# Designing a nanobody against a Pedobacter NTF2 fold domain-containing protein

The target is an NTF2 fold domain-containing protein from Pedobacter.

Target sequence: MKKTALLSIMSITMLLLTSCQHSTEQKEWDVSQGYVPDSTTAVQIAQILFVRVYGEKVLEKKPFVATLKNGNVWVVEGTLKEQKGGVPHLEMQKSDGKIIYLIHGK

Starting nanobody binder, numbered sequentially along the chain: QVQLVESGGGLVQAGGSLRLSCAASGSTLTFINMGWYRQAPGKERELVAAIISAGSTYYADSVKGRFTISRDNAKNTVYLQMNSLKPEDTAVYYCNFEGYDGGVVIGEAEDYWGKGTPVTVSS

Here is the predicted structure of the unmutated complex.
């Protein structure tokens, strides 16, 4: 009877340690959809870069709209609101977030 | 260098329709914005309509509901369908493209202008 109880305690301890080790590995980033997986993420990155390069005045060209070109390049553009004036334009790889172009119209 | 060629202008009766076209030739540029301006005799040039590469559009209030802008990116061509034309639409119509060189990562687009195509709307 005492030997059986000792084996049961060791088994429980092993299970608990395994569970703790497994749970610490749950924070793996899922990159199956690329580093820029959706239009919301693309717009958020683009807005940071537009403000960084052109200043906060570029926010007057919101909303920024992302479209996916050829399944692999996010194109993010501002909105035409004025009689004349360009919009910011960004192209970014979906897979790794590499910036291809960051251009503003006049 | 880039040349913009307008076509489709001419004389039309009030209430009629015209379709303007403008194509870029000799260019490796990517065009962000394509648009149409007009200038009537004795008046300043005014923006009529514009379209960006994602398809967002702008129309002057005087043409909303009557004019439709569209573009064909594969042909580097912009179109202006003008319906329900009025004598006050009489002007020279100019296309305007804003484009950038593929070698420029961060910067400002360049403006290119057509030579204009006259439109006359008679009553």
């Amino acid at each position: 009877m005492k030997k059986t109880a000792l084996l049961s305690i060791m088994s429980i301890t092993m299970l608990l340690l395994t569970s703790c080790q497994h749970s610490t590995e749950q924070k793996e980033w899922d990159v199956s959809q690329g580093y820029v997986p959706d239009s919301t993420t693309a717009v958020q990155i683009a807005q940071i870069l537009f403000v960084r390069v052109y200043g906060e005045k570029v926010l007057e060209k919101k909303p920024f709209v992302a479209t996916l070109k050829n399944g692999n390049v996010w194109v993010v553009e501002g909105t035409l609101k004025e009689q004349k004036g360009g919009v910011p334009h960004l192209e970014m790889q979906k897979s790794d977030g590499k910036i291809i172009y960051l251009i503003h119209g006049k | 260098q880039v040349q913009l060629v307008e076509s489709g202008g001419g004389l039309v009766q009030a209430g009629g329709s015209l379709r303007l076209s403008c194509a870029a030739s000799g260019s490796t540029l990517t065009f962000i914005n394509m648009g149409w301006y007009r200038q009537a005799p004795g008046k300043e040039r005014e923006l009529v309509a514009a379209i960006i590469s994602a398809g967002s559009t702008y129309y002057a209030d005087s043409v909303k509901g009557r004019f439709t802008i569209s573009r064909d990116n594969a042909k580097n061509t912009v179109y202006l369908q003008m319906n329900s034309l009025k004598p006050e639409d009489t002007a020279v119509y100019y296309c305007n493209f804003e484009g950038y060189d593929g070698g420029v990562v961060i910067g400002e687009a360049e403006d290119y202008w057509g030579k204009g195509t006259p439109v006359t709307v008679s009553s």

All structures and binding effects here are computed predictions, so experiments might show something different.

## Trial 1

How do the substitutions Y58H, E98H and Y100I affect the binder's recognition of the target?

Predicted recognition suffers. Two tyrosines and a glutamate are replaced in the binding loops CDR2 and CDR3. Neither this variant nor the start can be placed reliably on the target, so contacts cannot explain the decline. The start remains the working design.

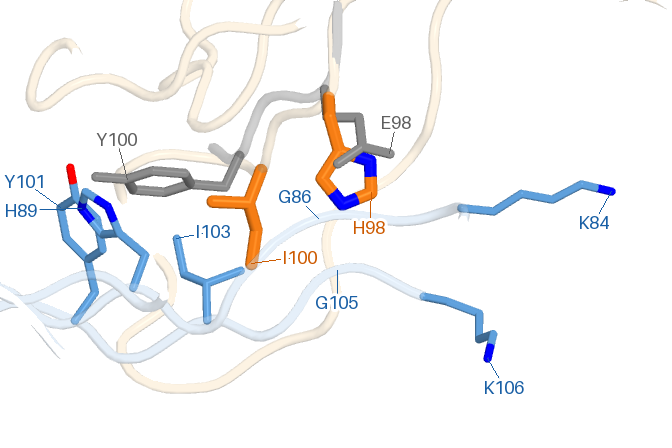
Y100I and E98H are shown with target His89, Tyr101, Ile103 and Lys106, with old side chains gray, new ones orange and target residues blue. Each close-up shows one of several predicted models, with close polar atoms joined by dashes; the text counts only contacts that most of the models share.

## Trial 2

Do G102L and E110Q damage the interface?

Yes, predicted binding suffers, and both are dropped. The binder's CDR3 loses a flexible glycine and a negative charge, but without a dependable binding position, the cause stays open.

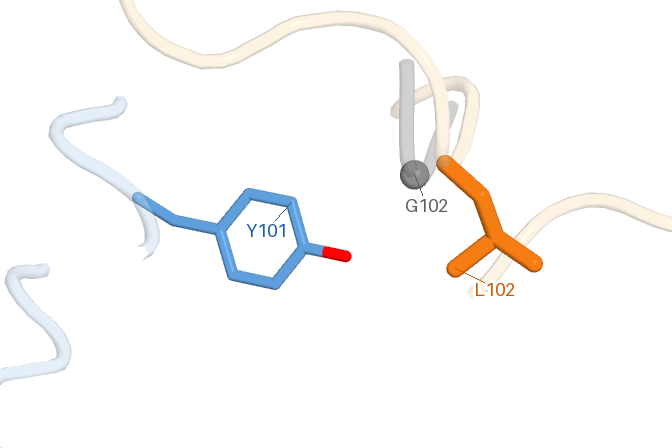
G102L is shown with target Tyr101.

## Trial 3

After I32L, does the binder hold the target more or less tightly?

Apparently neither, as modelled binding is about the same. The substitution moves a branch on a hydrophobic CDR1 side chain, and the binder's placement remains uncertain. The working design keeps Ile32.

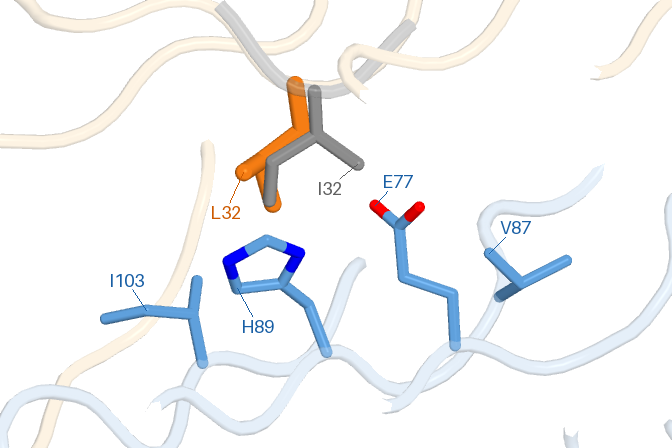
I32L is shown with target Glu77, Val87, His89 and Ile103.

## Trial 4

Does the variant with I32H and Y100H gain or lose affinity?

Neither: predicted affinity is essentially unchanged. This variant does settle into a defined position, with binder His32 against target His89 and Ile103, and binder His100 against target Tyr101 and Ile103. These contacts bring no clear advantage, so the start is still the working design.

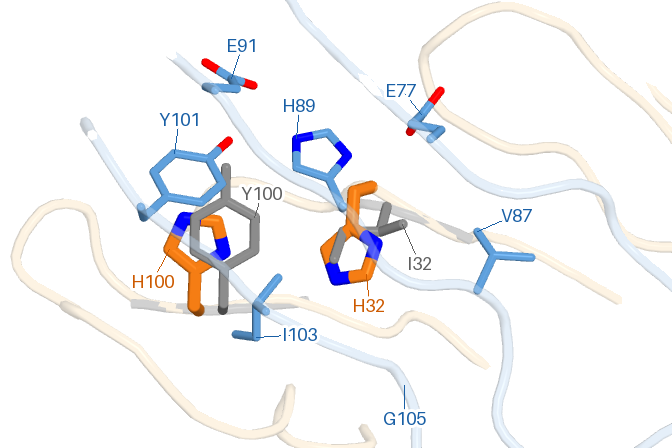
I32H and Y100H are shown with target His89, Tyr101 and Ile103.

## Trial 5

Are V104I, I106R and G107P likely to strengthen binding?

No, they are predicted to weaken it and are not kept. They add bulk, a positive charge and a rigid proline to a short stretch of the binder's CDR3. Any of these could disturb the loop, but there are no trustworthy contacts to judge by.

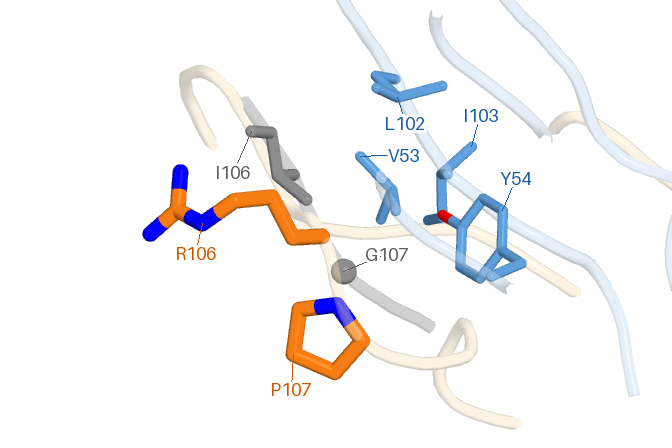
G107P and I106R are shown with target Val53, Tyr54, Leu102 and Ile103.

## Trial 6

Gain, loss or no change from I32S and E110D?

A predicted loss, so the working design stands. Binder position 32 becomes small and polar, while position 110 keeps its charge on a shorter side chain. The complex is too uncertain to show which matters.

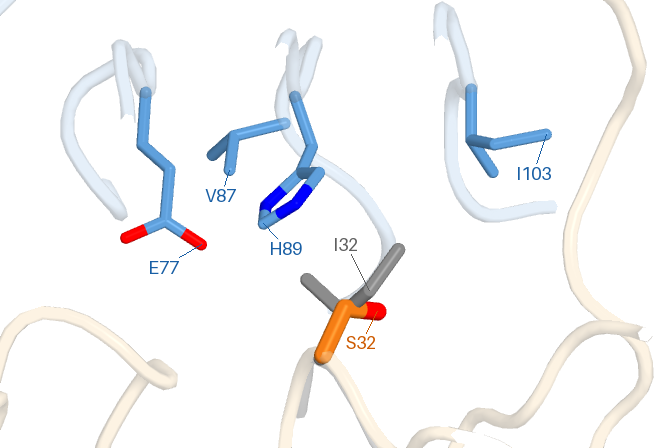
I32S is shown with target Glu77, Val87, His89 and Ile103.

## Trial 7

What do T30V and I52L do to recognition of the target?

Predicted recognition improves greatly. The binder, previously hard to place, now has a defined position in which its Leu52, in CDR2, rests against target Glu77, Leu80 and Val87. Binder Val30, in CDR1, makes no consistent contact.

Leucine branches farther from the backbone than isoleucine and may fit this largely hydrophobic patch better, although the two substitutions are not tested separately. Both enter the working design.

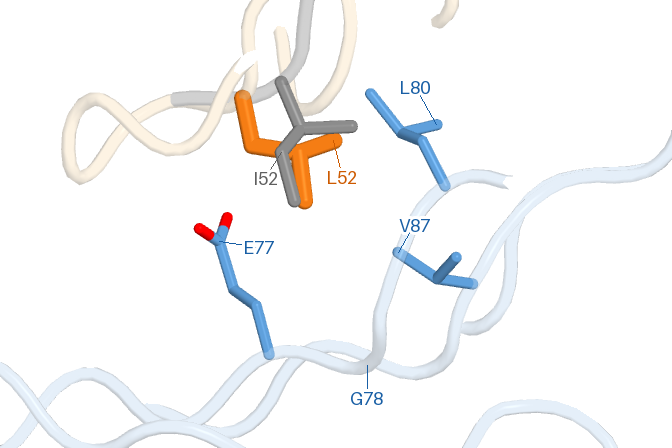
I52L is shown with target Glu77, Leu80 and Val87.

## Trial 8

Is the interface harmed by L52M, A54H and I106E?

Yes, binding is expected to suffer badly. In the working design, binder Leu52 meets target Glu77, Leu80 and Val87, while binder Ala54 lies against target Thr67 and makes a backbone hydrogen bond to target Glu77. Binder Ile106 grazes target Val53, Tyr54, Leu102 and Ile103.

The variant has no reliable placement and is discarded. A more flexible methionine, a crowding histidine or a charge beside hydrophobic residues could each contribute.

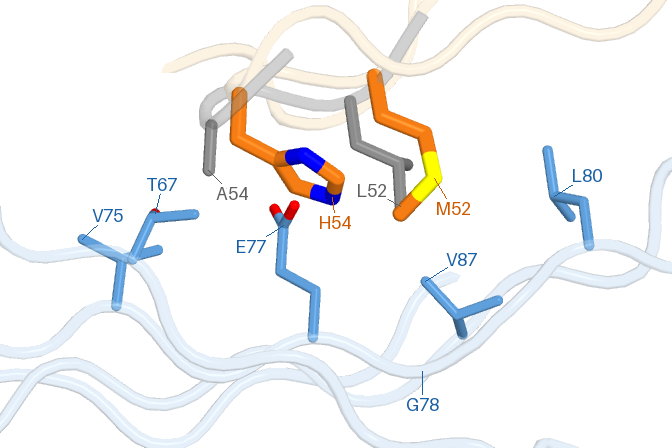
L52M and A54H are shown with target Thr67, Glu77, Leu80 and Val87.

## Trial 9

With S56Y, is binding tighter or looser?

Much looser, the prediction suggests. Binder Ser56, in CDR2, lightly touches target Leu80, whereas the tyrosine brushes target Thr79. Such faint contacts do not explain so large a drop, though the ring may be hard to accommodate in this loop. Ser56 stays.

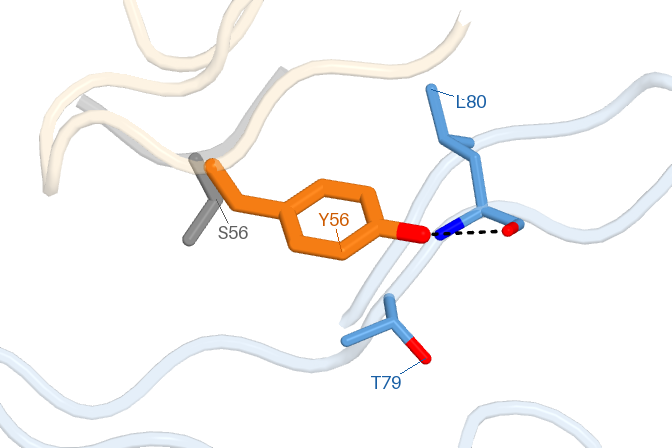
S56Y is shown with target Thr79 and Leu80.

## Trial 10

Does Y100R raise or lower affinity for the target?

It lowers predicted affinity and is not kept. Binder Tyr100, in CDR3, lies against target Tyr101 and Ile103, and arginine retains only the Ile103 contact. A charged side chain plausibly suits this hydrophobic surface less well.

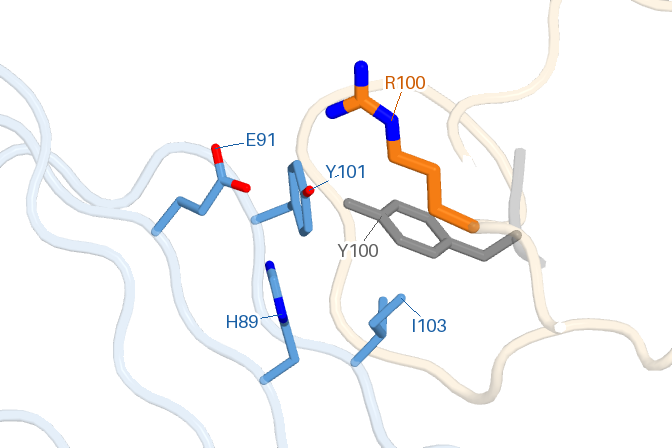
Y100R is shown with target His89, Glu91, Tyr101 and Ile103.

## Trial 11

Should S53V, Y58I and I106V be expected to strengthen binding?

Yes, modelled binding improves. Binder Ser53 hydrogen-bonds to target Glu77; valine bonds to the same residue through its backbone and adds packing against target His89. Binder Ile58 meets target Leu80, Lys81 and Glu82, as the tyrosine does, and binder Val106 keeps the same light contacts as isoleucine. Meanwhile, binder Ile32 loses its contact with target Ile103.

The added packing at position 53 may help, but the gain belongs to the three together. All join the working design.

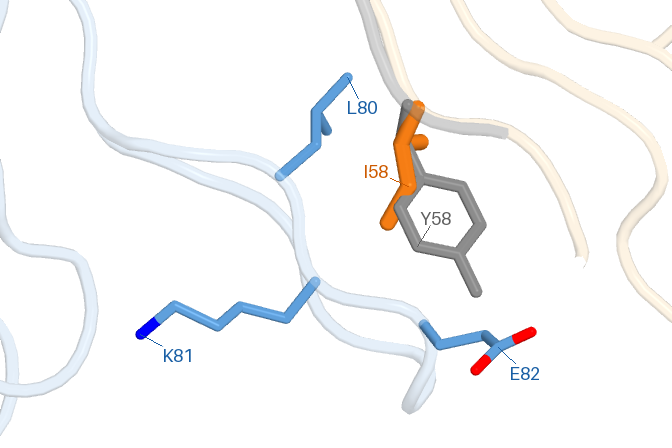
Y58I is shown with target Leu80, Lys81 and Glu82.

## Trial 12

Do I32S and E98I bring a gain, a loss or no change?

A large predicted loss, and neither is kept. Beforehand, binder Ile32 rests on target His89, and binder Glu98 skims target Gly86, Gly105 and Lys106. Afterwards, the binder cannot be placed with confidence.

Serine may be too small to supply the packing at position 32. That would fit trial 6 and the tolerance of leucine and histidine, but I32S is never tried alone.

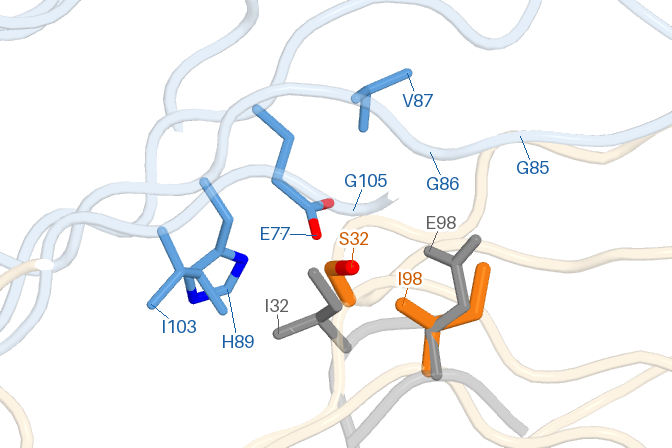
I32S and E98I are shown with target Gly86, His89, Ile103 and Gly105.

## Trial 13

How does Y100L change recognition of the target?

Recognition is predicted to improve. Binder Leu100 keeps the tyrosine's contact with target Ile103 and gives up the one with target Tyr101. In CDR1, binder Val30 now reaches target Tyr101, and binder Ile32 regains target Ile103.

Arginine also gives up Tyr101 in trial 10, so that loss alone does not seem to decide the outcome. A compact, uncharged side chain may suit the patch while leaving room for CDR1. The working design takes up Y100L.

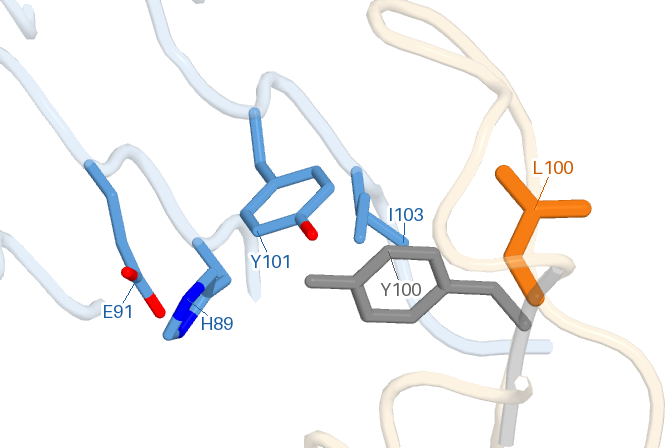
Y100L is shown with target His89, Glu91, Tyr101 and Ile103.

## Trial 14

Does combining L52T, V53S and I58Y damage the interface?

Yes, computed binding falls sharply, and the working design is unchanged. Binder Thr52 hydrogen-bonds to target Glu77 and still meets target Leu80, but lacks leucine's contact with target Val87. Binder Ser53 bonds to target Glu77 but loses target His89, and binder Tyr58 loses target Lys81.

Other contacts shift too. Binder Ala54 moves its packing from target Thr67 to Glu77, and binder Gly102 loses its hydrogen bond to target Tyr101. Binder Leu47 now meets target Lys84, and binder Ser56 bonds to the backbone of target Leu80. The new contacts apparently cannot replace the lost ones, though no single substitution can be blamed.

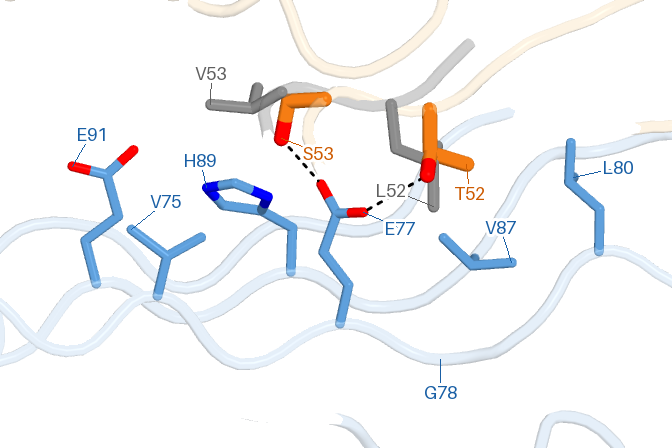
L52T and V53S are shown with target Glu77, Leu80, Val87 and His89.

## Trial 15

Is stronger binding likely with G102P and D111G?

No, it is predicted to be far weaker, so both are dropped. Binder Gly102 makes a backbone hydrogen bond to target Tyr101, whereas proline, which is rigid and has no amide hydrogen, only grazes it. Binder Ala54 also loses its backbone bond to target Glu77. Binder position 111, in CDR3, has no lasting target contact before or after. Either substitution could be responsible.

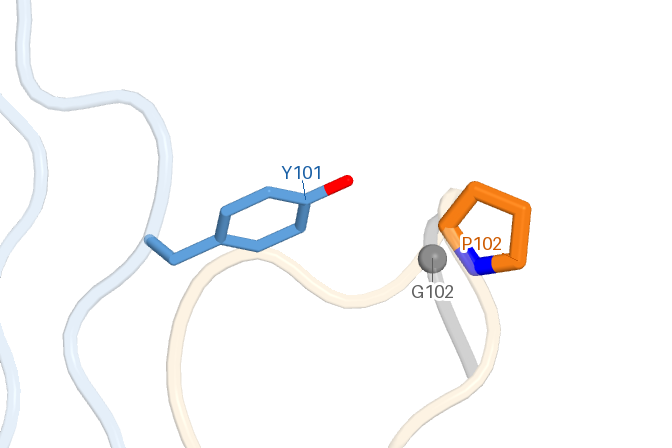
G102P is shown with target Tyr101.

## Trial 16

Does the binder gain or lose affinity with D111G alone?

It loses a great deal of predicted affinity, and Asp111 stays. The variant has no dependable placement, yet binder Asp111 makes no steady target contact, so direct contacts do not explain the result. The aspartate may help hold CDR3 in shape, or glycine may loosen the loop. Because D111G is enough for a large loss, the drop in trial 15 cannot be assigned to the proline.

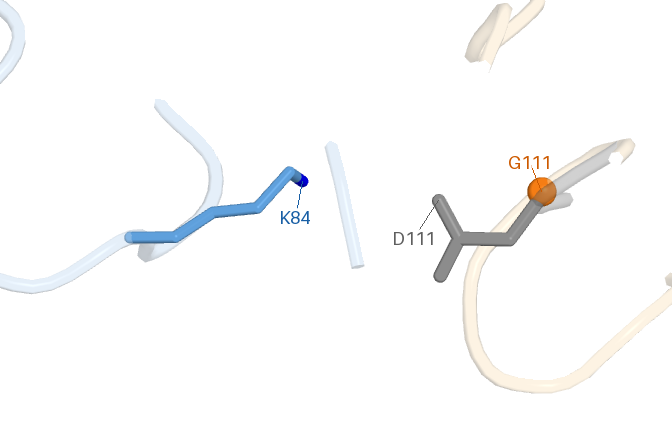
D111G is shown with target Lys84, with the variant laid onto the working design's pose.

## The resulting design and what the target wants

The best design overall is the working design from trial 13. It carries T30V, I52L, S53V, Y58I, Y100L and I106V, has a confidently modelled interface, and is predicted to bind far better than the start.

Final sequence: QVQLVESGGGLVQAGGSLRLSCAASGSTLVFINMGWYRQAPGKERELVAAILVAGSTIYADSVKGRFTISRDNAKNTVYLQMNSLKPEDTAVYYCNFEGLDGGVVVGEAEDYWGKGTPVTVSS

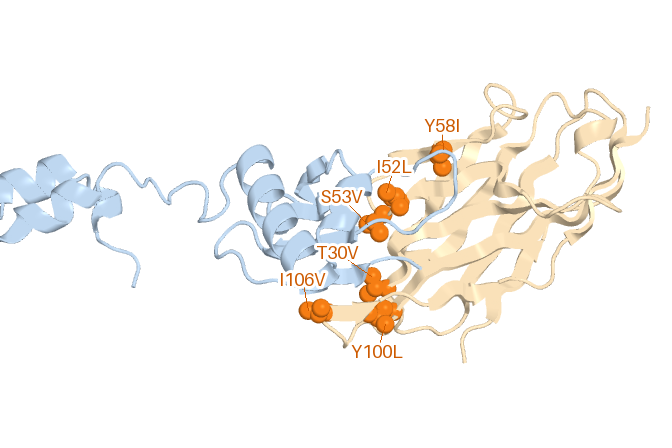
The whole final complex is shown with the target pale blue, the binder pale orange and side chains that differ from the start as orange spheres.

In CDR2, the predictions favor aliphatic side chains: binder Leu52 against target Glu77, Leu80 and Val87, binder Val53 against target His89, a small binder Ala54 against target Thr67, and binder Ile58 along target Leu80, Lys81 and Glu82. The backbone at binder positions 53 and 54 supplies hydrogen bonds to target Glu77.

Around target His89, Tyr101 and Ile103, they favor medium-sized hydrophobic residues, supplied by binder Val30, Ile32 and Leu100. Of the retained substitutions, only Y100L is shown to help on its own.

Much of CDR3's modelled grip comes from its backbone. Binder Gly102 bonds to target Tyr101, binder Val105 to target Leu102, binder Gly107 to target Tyr54, Leu102 and His104, and binder Ala109 to target His104. Binder Val106 and Glu108 add packing against target Leu102 and Lys106, respectively.

In the binder, the predictions argue against tyrosine at 56, arginine at 100 and glycine at 111, even though position 111 makes no steady target contact. With less certainty, because they come only in combinations, they also disfavor small polar residues at 32 and 52, bulk at 54, charge at 106 and proline at 102 or 107.